Nanobody variants against a putative pre-16S rRNA nuclease

An arginine projects from a strand of the target, a putative pre-16S rRNA nuclease from Verrucomicrobiota, into a site that also includes hydrophobic loop residues and charged helices. The binder is a nanobody, mutated one position at a time on the best design so far, called the template. All structures are predicted, and each effect comes from comparing computed interfaces, not from measurement.

Target sequence: MNYLGIDWGEKRIGLAFADEIGIAMPLQAAVAASKKERMRHIAEMITQRRAQELVVGYPLNMDGSIGFKAKEVDVFIEELEKRFRLPIHRVDERLSSHSVEQGLRGQKKKPTRQSGEIDSRAAALILQDFIEERSIRSGL

Starting nanobody: QVQLVESGGGLVRTGGSLRLSCAASGSVSSIYAMKWYRQAPGLQREWIATIYGDGDVRYASSVEGRFTGSRENEETVYLYLNNLEPEDTAVYYCEVTVGSFTKTYWGQGTQVTVSS

A model of the two together, with the target as the first chain:
């Protein structure tokens, strides 16, 4: 199963890929200035990687409630559904994001915001958590 | 495990109204939004509304102004279908996502048929 992992942001969209091996790897983030060009970048990655399912980070508030960011992601998900007609999975970012931020802080490495490297690493962690959780459920 | 039951579908004439309901049961402690979709024969499933826990509702442009979503409680939502037209004929589905791992559950659907 080929998956594309997505960490949506207003200006940068982090991307990751996993195939049947089940190891999520960051891709170049969609950082074009316009929303239309960022969506085109996603379309190109879907085609080039033959993605079959999409995995999108879902930024709930820490108390589990839906805030403004999660509603923006819902708008994005609806656009993905309309355009690509692929299965889309949401992953609760509260449980997946702690390792990205702590790892970057501990290493004192800070990628530039324009590169989207942090965002694509976040997308890879989101995707990896999804794959591992899906594998656990299937083994039951 | 979450179980969803849609109800309230039926046969109505053009211009008519229906109220659909979706009731969730089981492990419902982390339902944060309930969504409505529909699927007409031979077409793909179409998102039509999202009802959030804070009472906010979003609509697809195809139904905005005619359909109204509301939340009765944490487990039950309604979709009021007004000014129905034949193109609204479809099976209407409720969808929820629960838990820290976004498991998605669907109901069996309720048929809405709008006659000319």
């Amino acid at each position: 199963m080929n998956y594309l992992g997505i960490d949506w942001g207003e200006k940068r969209i982090g991307l990751a890929f996993a195939d049947e091996i089940g190891i999520a790897m960051p891709l170049q983030a969609a950082v074009a200035a316009s929303k239309k060009e960022r969506m085109r970048h996603i379309a190109e990655m879907i085609t080039q990687r033959r993605a079959q399912e999409l995995v999108v980070g879902y930024p709930l508030n820490m108390d589990g409630s839906i805030g403004f960011k999660a509603k923006e992601v819902d708008v994005f998900i609806e656009e993905l559904e309309k355009r690509f007609r692929l299965p889309i999975h949401r992953v609760d970012e509260r449980l997946s994001s702690h390792s990205v931020e702590q790892g970057l802080r501990g290493q004192k490495k800070k990628p530039t915001r324009q590169s989207g490297e942090i965002d694509s690493r976040a997308a890879a962690l989101i995707l990896q958590d999804f794959i591992e959780e899906r594998s656990i459920r299937s083994g039951l | 495990q979450v179980q969803l039951v849609e109800s309230g579908g039926g046969l109505v004439r053009t211009g008519g109204s229906l109220r659909l309901s979706c009731a969730a049961s089981g492990s419902v402690s982390s339902i944060y939004a309930m969504k409505w979709y529909r699927q007409a024969p031979g077409l793909q499933r179409e998102w039509i509304a999202t009802i959030y826990g804070d009472g906010d509702v979003r609509y697809a442009s195809s139904v905005e102004g005619r359909f109204t979503g509301s939340r009765e409680n944490e487990e039950t939502v309604y979709l009021y279908l007004n000014n129905l037209e034949p193109e609204d004929t479809a099976v209407y589905y409720c969808e929820v996502t629960v838990g820290s791992f976004t498991k998605t559950y669907w109901g069996q659907g309720t048929q809405v048929t709008v006659s000319s």

Numbering is sequential along each chain and follows no antibody scheme. The arginine is target R90, initially met by binder E95, T97 and T102 in CDR3, with K35 of CDR1 nearby. In CDR2, Y52 lies against target I66 and K71 and hydrogen bonds to target D74, while binder D54, D56 and R58 form salt bridges. Framework residues Y37, Q44 and W47 meet target E81, R85 and E78, respectively.

The first variant changes S to R at position 100, in CDR3, and predicted affinity stays about level. The serine only grazes target D92 and L95. The arginine rests against target D92 and S96, hydrogen bonds with the backbone at D92 and L95, and forms a salt bridge with D129. Binder F101 also picks up target V91 and D129. These added contacts bring no clear advantage, and S100 stays.

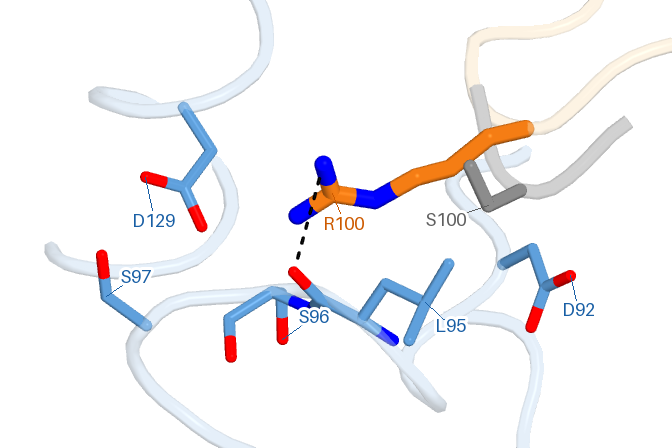
S to R at binder position 100, with the old side chain in gray, the new one in orange, and target D92, L95, S96, S97 and D129 in blue. Each close-up shows one of several predicted models, with close polar atoms joined by dashes; the text follows the consensus of the predictions, so the two can differ.

With Y to P at position 32, in CDR1, the variant performs much like the template in silico. Proline keeps the tyrosine's contact with target I66, but the pose shifts. Binder F101 gains target Y58, L60 and R90, while framework Y37 and Q44 let go of target E81 and R85. The gains and losses may cancel, and the mutation is not kept.

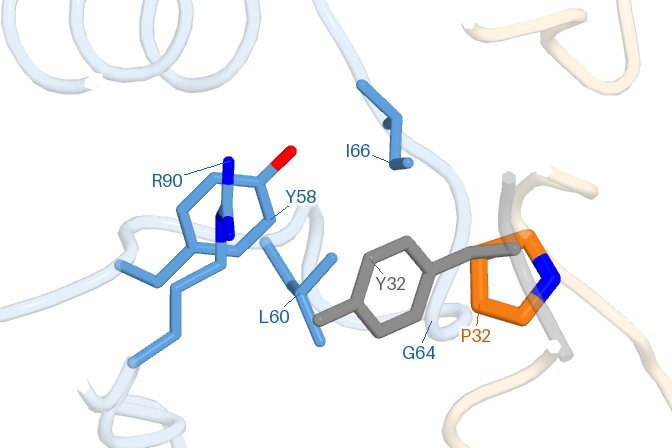
Y to P at binder position 32, with target Y58, L60, G64, I66 and R90.

Mutating R to D at position 58, in CDR2, makes predicted affinity fall sharply. The arginine lies against target V75 and forms a salt bridge with target E78. With aspartate, the nanobody has no reliable placement, so its new contacts are unknown. A short acid probably both forfeits the bridge and repels the glutamate. The template retains R58.

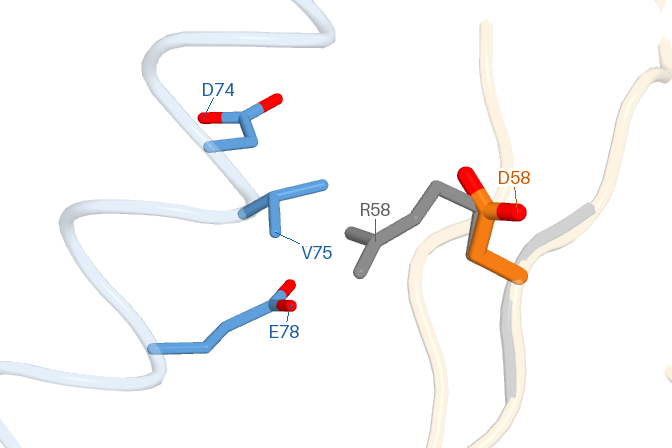
R to D at binder position 58, laid onto the earlier design's pose, with target D74, V75 and E78.

Y to F at position 32 leaves the modelled interface about as good as before. Phenylalanine keeps the ring against target I66 and also reaches target G64, while binder Y37 loses its packing against target E81. The tyrosine hydroxyl appears dispensable, but removing it offers no benefit, and the template is unchanged.

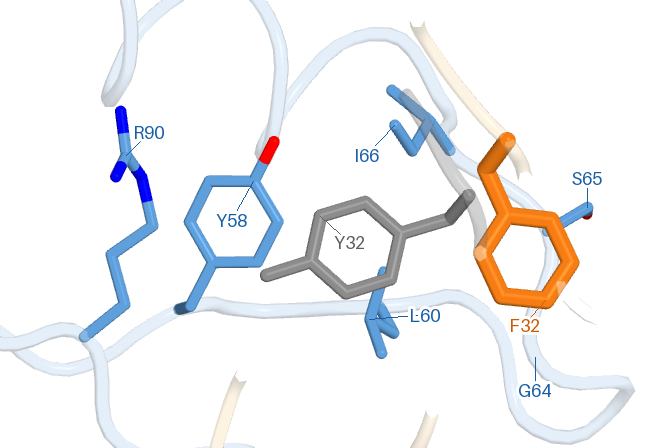
Y to F at binder position 32, with target residues including L60, G64, S65 and I66.

The variant with D to H at position 54, in CDR2, is predicted to bind far worse. In the template, this aspartate joins binder D56 in pairing with target K71. Histidine is bulkier and lacks the negative charge, and the resulting pose is uncertain. The neighbouring acid seems unable to make up for the loss, so D54 stays.

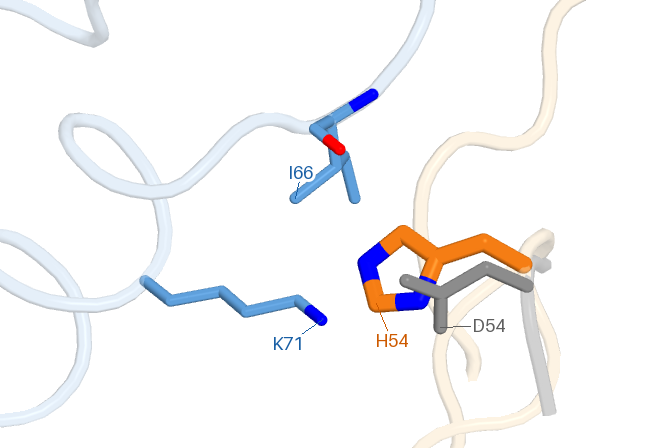
D to H at binder position 54, overlaid on the earlier design's pose, with target I66 and K71.

Changing Y to N at position 32 has little effect on predicted affinity. Asparagine still touches target I66, in a shifted pose that brings binder F101 against target Y58, L60 and R90. In exchange, binder Y37 loses target E81, and binder E95 loses its salt bridge to target R90. An aromatic ring appears unnecessary here, though the template keeps it.

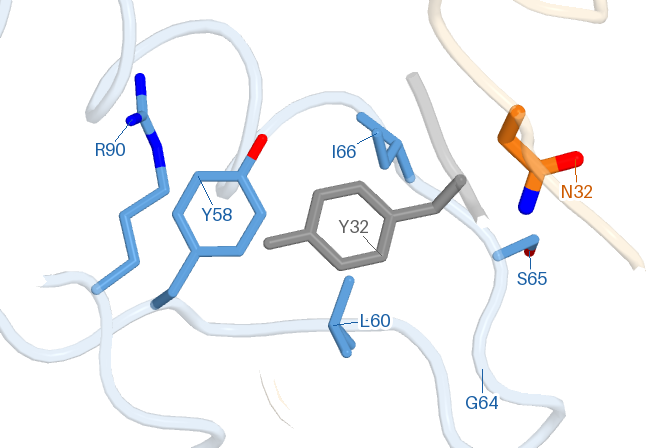
Y to N at binder position 32, with target residues including Y58, L60, I66 and R90.

With S to D at position 100, the variant underperforms in silico and is set aside. The serine sits at the edge of contact with target D92 and L95, whereas the aspartate variant cannot be placed with confidence. Repulsion from target D92 is a plausible cause, and would fit the tolerance for both neutral serine and positive arginine.

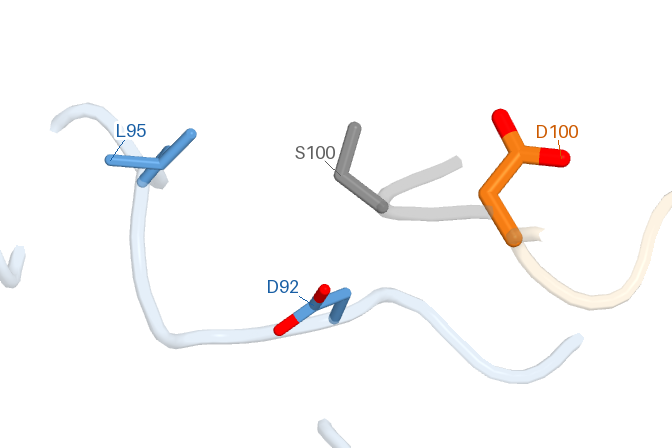
S to D at binder position 100, with target D92 and L95.

With T to L at position 102, in CDR3, the variant outperforms the template in silico. The threonine makes a hydrogen bond to the backbone of target R90. Leucine gives that up and settles against target Y58, R90, V91 and D92. Covering this strand surface with a larger nonpolar side chain appears to be worth more than the polar contact. This variant becomes the template.

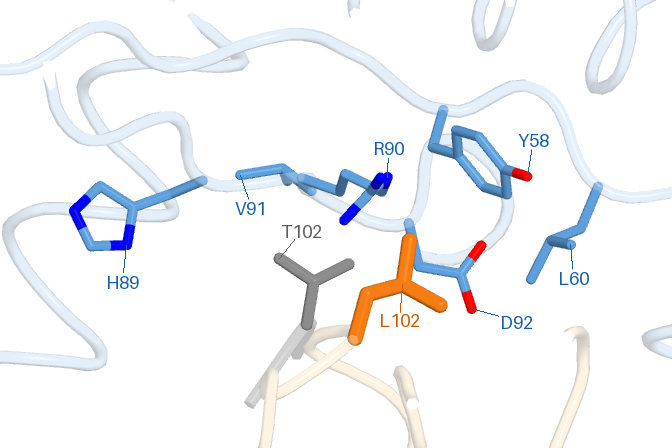
T to L at binder position 102, with target Y58, L60, H89, R90, V91 and D92.

R to Y at position 58 causes the modelled interface to deteriorate severely. The arginine's salt bridge to target E78 is no longer possible, and no dependable pose emerges. Since a large neutral ring fares badly here, as a small acid does, the likely requirement is a positive charge with enough reach to meet the glutamate. R58 is retained.

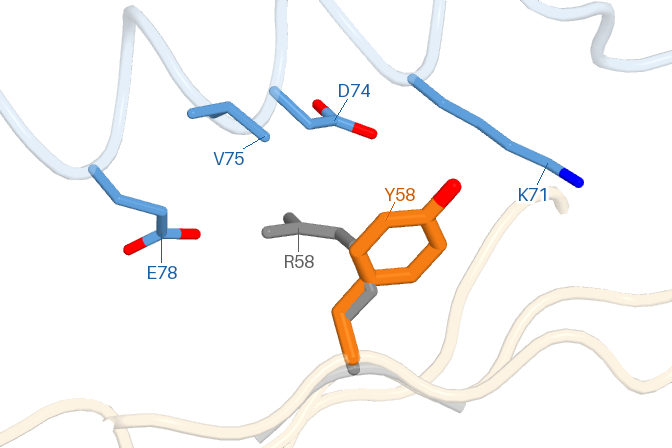
R to Y at binder position 58, with target K71, D74, V75 and E78.

Mutating K to D at position 103, in CDR3, makes predicted affinity rise. The lysine holds a positive charge close to target R137, and aspartate turns that encounter into a salt bridge. Binder F101 also comes to rest against the same arginine. Replacing repulsion with attraction is the likely source of the gain, and D103 joins L102 in the template.

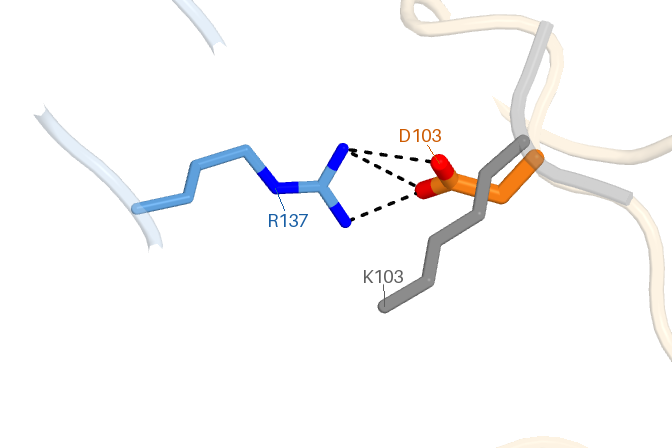
K to D at binder position 103, with target R137.

The variant with K to V at position 35, in CDR1, is predicted to bind far worse. The lysine sits near target R90, an apparently unfavorable pairing of like charges, and valine makes no persistent contact with the target. These contacts do not explain the loss. The lysine may help balance nearby acids on either chain, and it remains in the template.

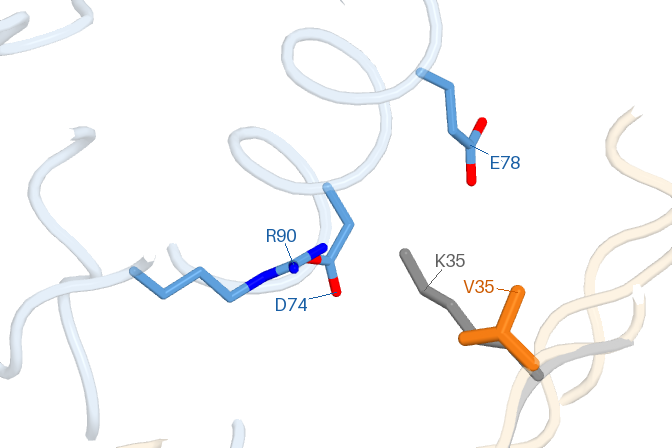
K to V at binder position 35, with target D74, E78 and R90.

After Y to L at position 32, predicted affinity is essentially unchanged. In the current template the tyrosine touches target L60 and I66, while leucine reaches only I66. Every side chain tried here preserves that isoleucine contact, which may be all the position needs to supply. The tyrosine stays.

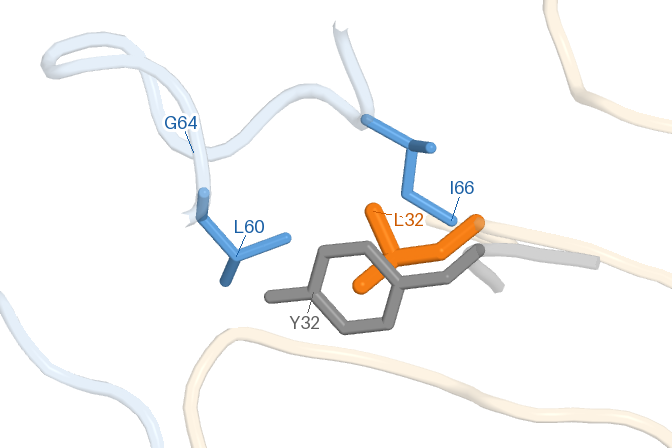
Y to L at binder position 32, with target L60, G64 and I66.

D to S at position 54 underperforms by a wide margin in silico and is dropped. The salt bridge to target K71 gives way to a glancing contact. Serine is small, so excess bulk cannot readily account for this result. Together with the histidine variant, it points to the negative charge as the feature that matters.

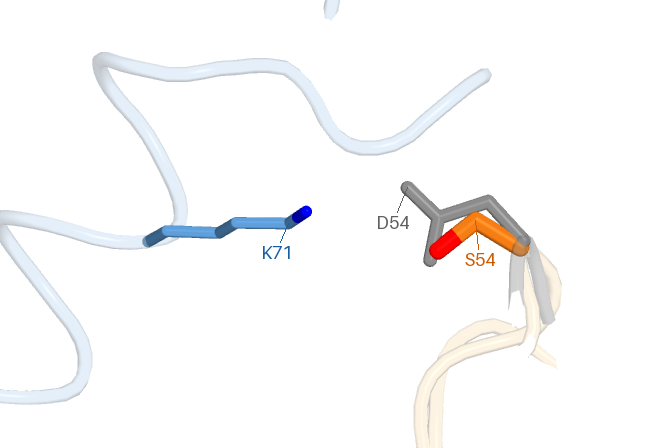
D to S at binder position 54, with target K71.

On changing A to G at position 33, in CDR1, the modelled interface deteriorates. Alanine and glycine both just brush target I66, so the contacts offer no explanation. Glycine may loosen the loop or remove some packing within the nanobody itself. The template keeps A33.

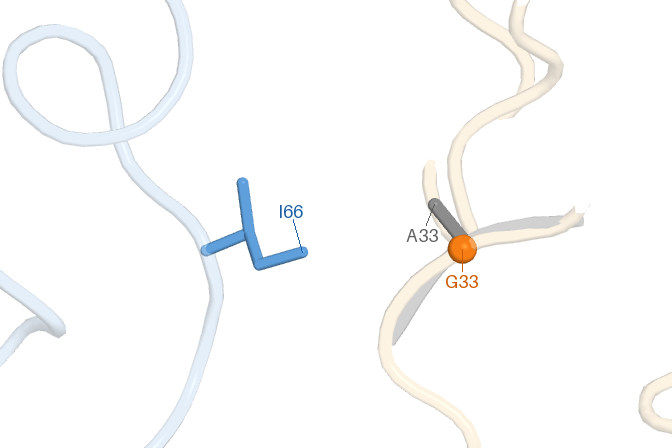
A to G at binder position 33, with target I66.

The variant with S to N at position 30, also in CDR1, is predicted to bind about as well as the template. Neither side chain has a lasting contact with the target, so exchanging one small polar residue for another plausibly matters little. The mutation is not carried forward.

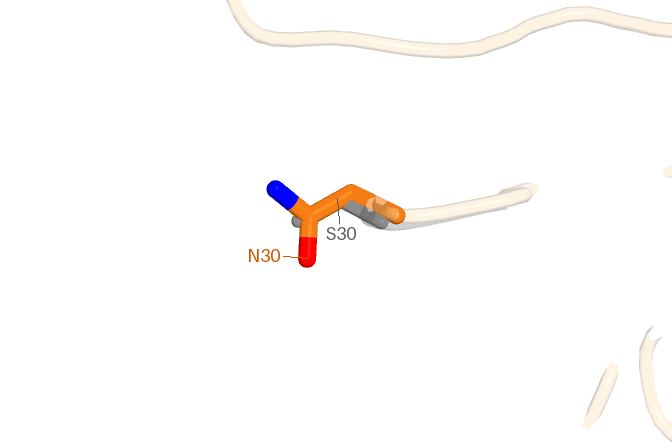
S to N at binder position 30, with no target residue close enough to be drawn.

With F to L at position 101, in CDR3, predicted affinity falls. Both side chains lie against target E133 and R137, and the variant even gains contacts from binder E95 and T97 to target R90. The contact pattern alone therefore does not account for the result. A flat aromatic ring may fit against target R137 better than a branched chain does. F101 stays.

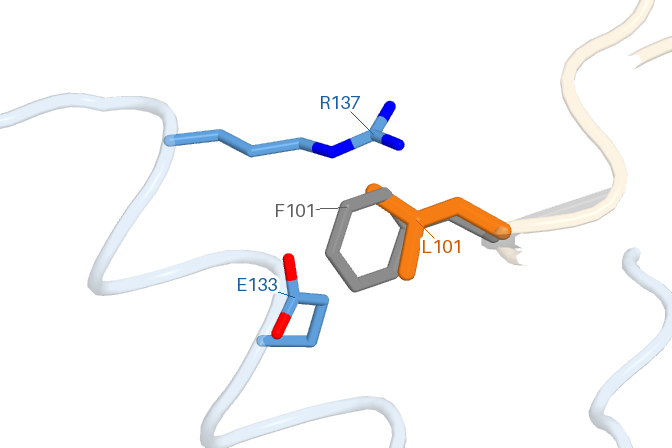
F to L at binder position 101, with target E133 and R137.

F to D at position 101 underperforms the template in silico. Aspartate loses the ring's hold on target E133 and R137, and a new hydrogen bond from binder Y32 to the backbone of target G64 does not compensate. Although an acid at binder position 103 pairs with that arginine, this position seems to call for aromatic surface. The phenylalanine is kept.

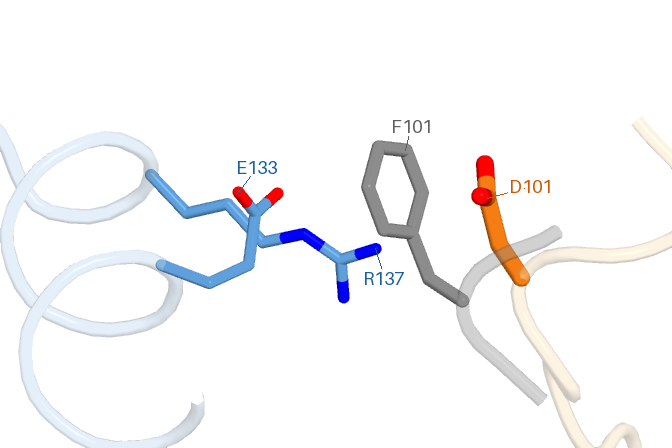
F to D at binder position 101, with target E133 and R137.

On changing T to I at position 97, in CDR3, the modelled interface improves. In the current template the threonine only skims target R90, whereas isoleucine packs against it. Framework W47 also gains a hydrogen bond to target E78. Isoleucine keeps threonine's branched shape and adds nonpolar surface, which probably suits the hydrocarbon stretch of the arginine. The mutation is kept.

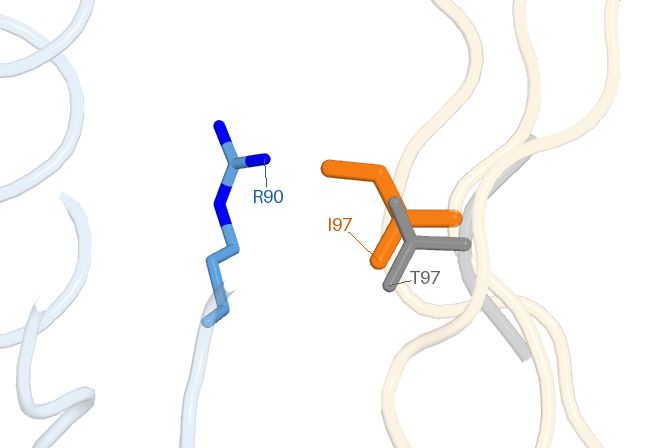
T to I at binder position 97, with target R90.

The best design overall combines T to I at position 97, T to L at position 102 and K to D at position 103. It is predicted to bind far better than the starting nanobody, and its interface is modelled with confidence.

Final nanobody: QVQLVESGGGLVRTGGSLRLSCAASGSVSSIYAMKWYRQAPGLQREWIATIYGDGDVRYASSVEGRFTGSRENEETVYLYLNNLEPEDTAVYYCEVIVGSFLDTYWGQGTQVTVSS

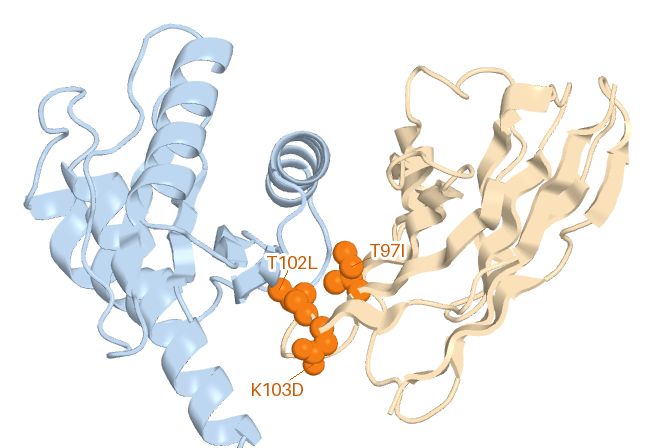
The whole final complex, with the target in pale blue, the binder in pale orange and the side chains that differ from the start as orange spheres.

Against this target, the predictions favor a CDR3 that lays nonpolar side chains over the strands: isoleucine at position 97 against target R90, and leucine at 102 across target Y58 and R90 to D92. Facing target R137, they favor phenylalanine at binder position 101 and an acid at 103. In CDR2, they favor aspartate at 54 for target K71 and arginine at 58 for target E78. Binder K35 is also worth preserving. In the final model it forms a salt bridge with target E81 while still lying near target R90, so a nearby like charge is not by itself grounds for removing a residue. Binder Y37, Q44, W47, T50, Y52 and D56 contribute further contacts, though no variant tests them.

The predictions leave room for variety at binder position 32, and tolerate asparagine at 30 and arginine at 100 without gain. They disfavor an acid at 100, glycine at 33, loss of the ring at 101 and, most strongly, loss of the original charges at 35, 54 and 58.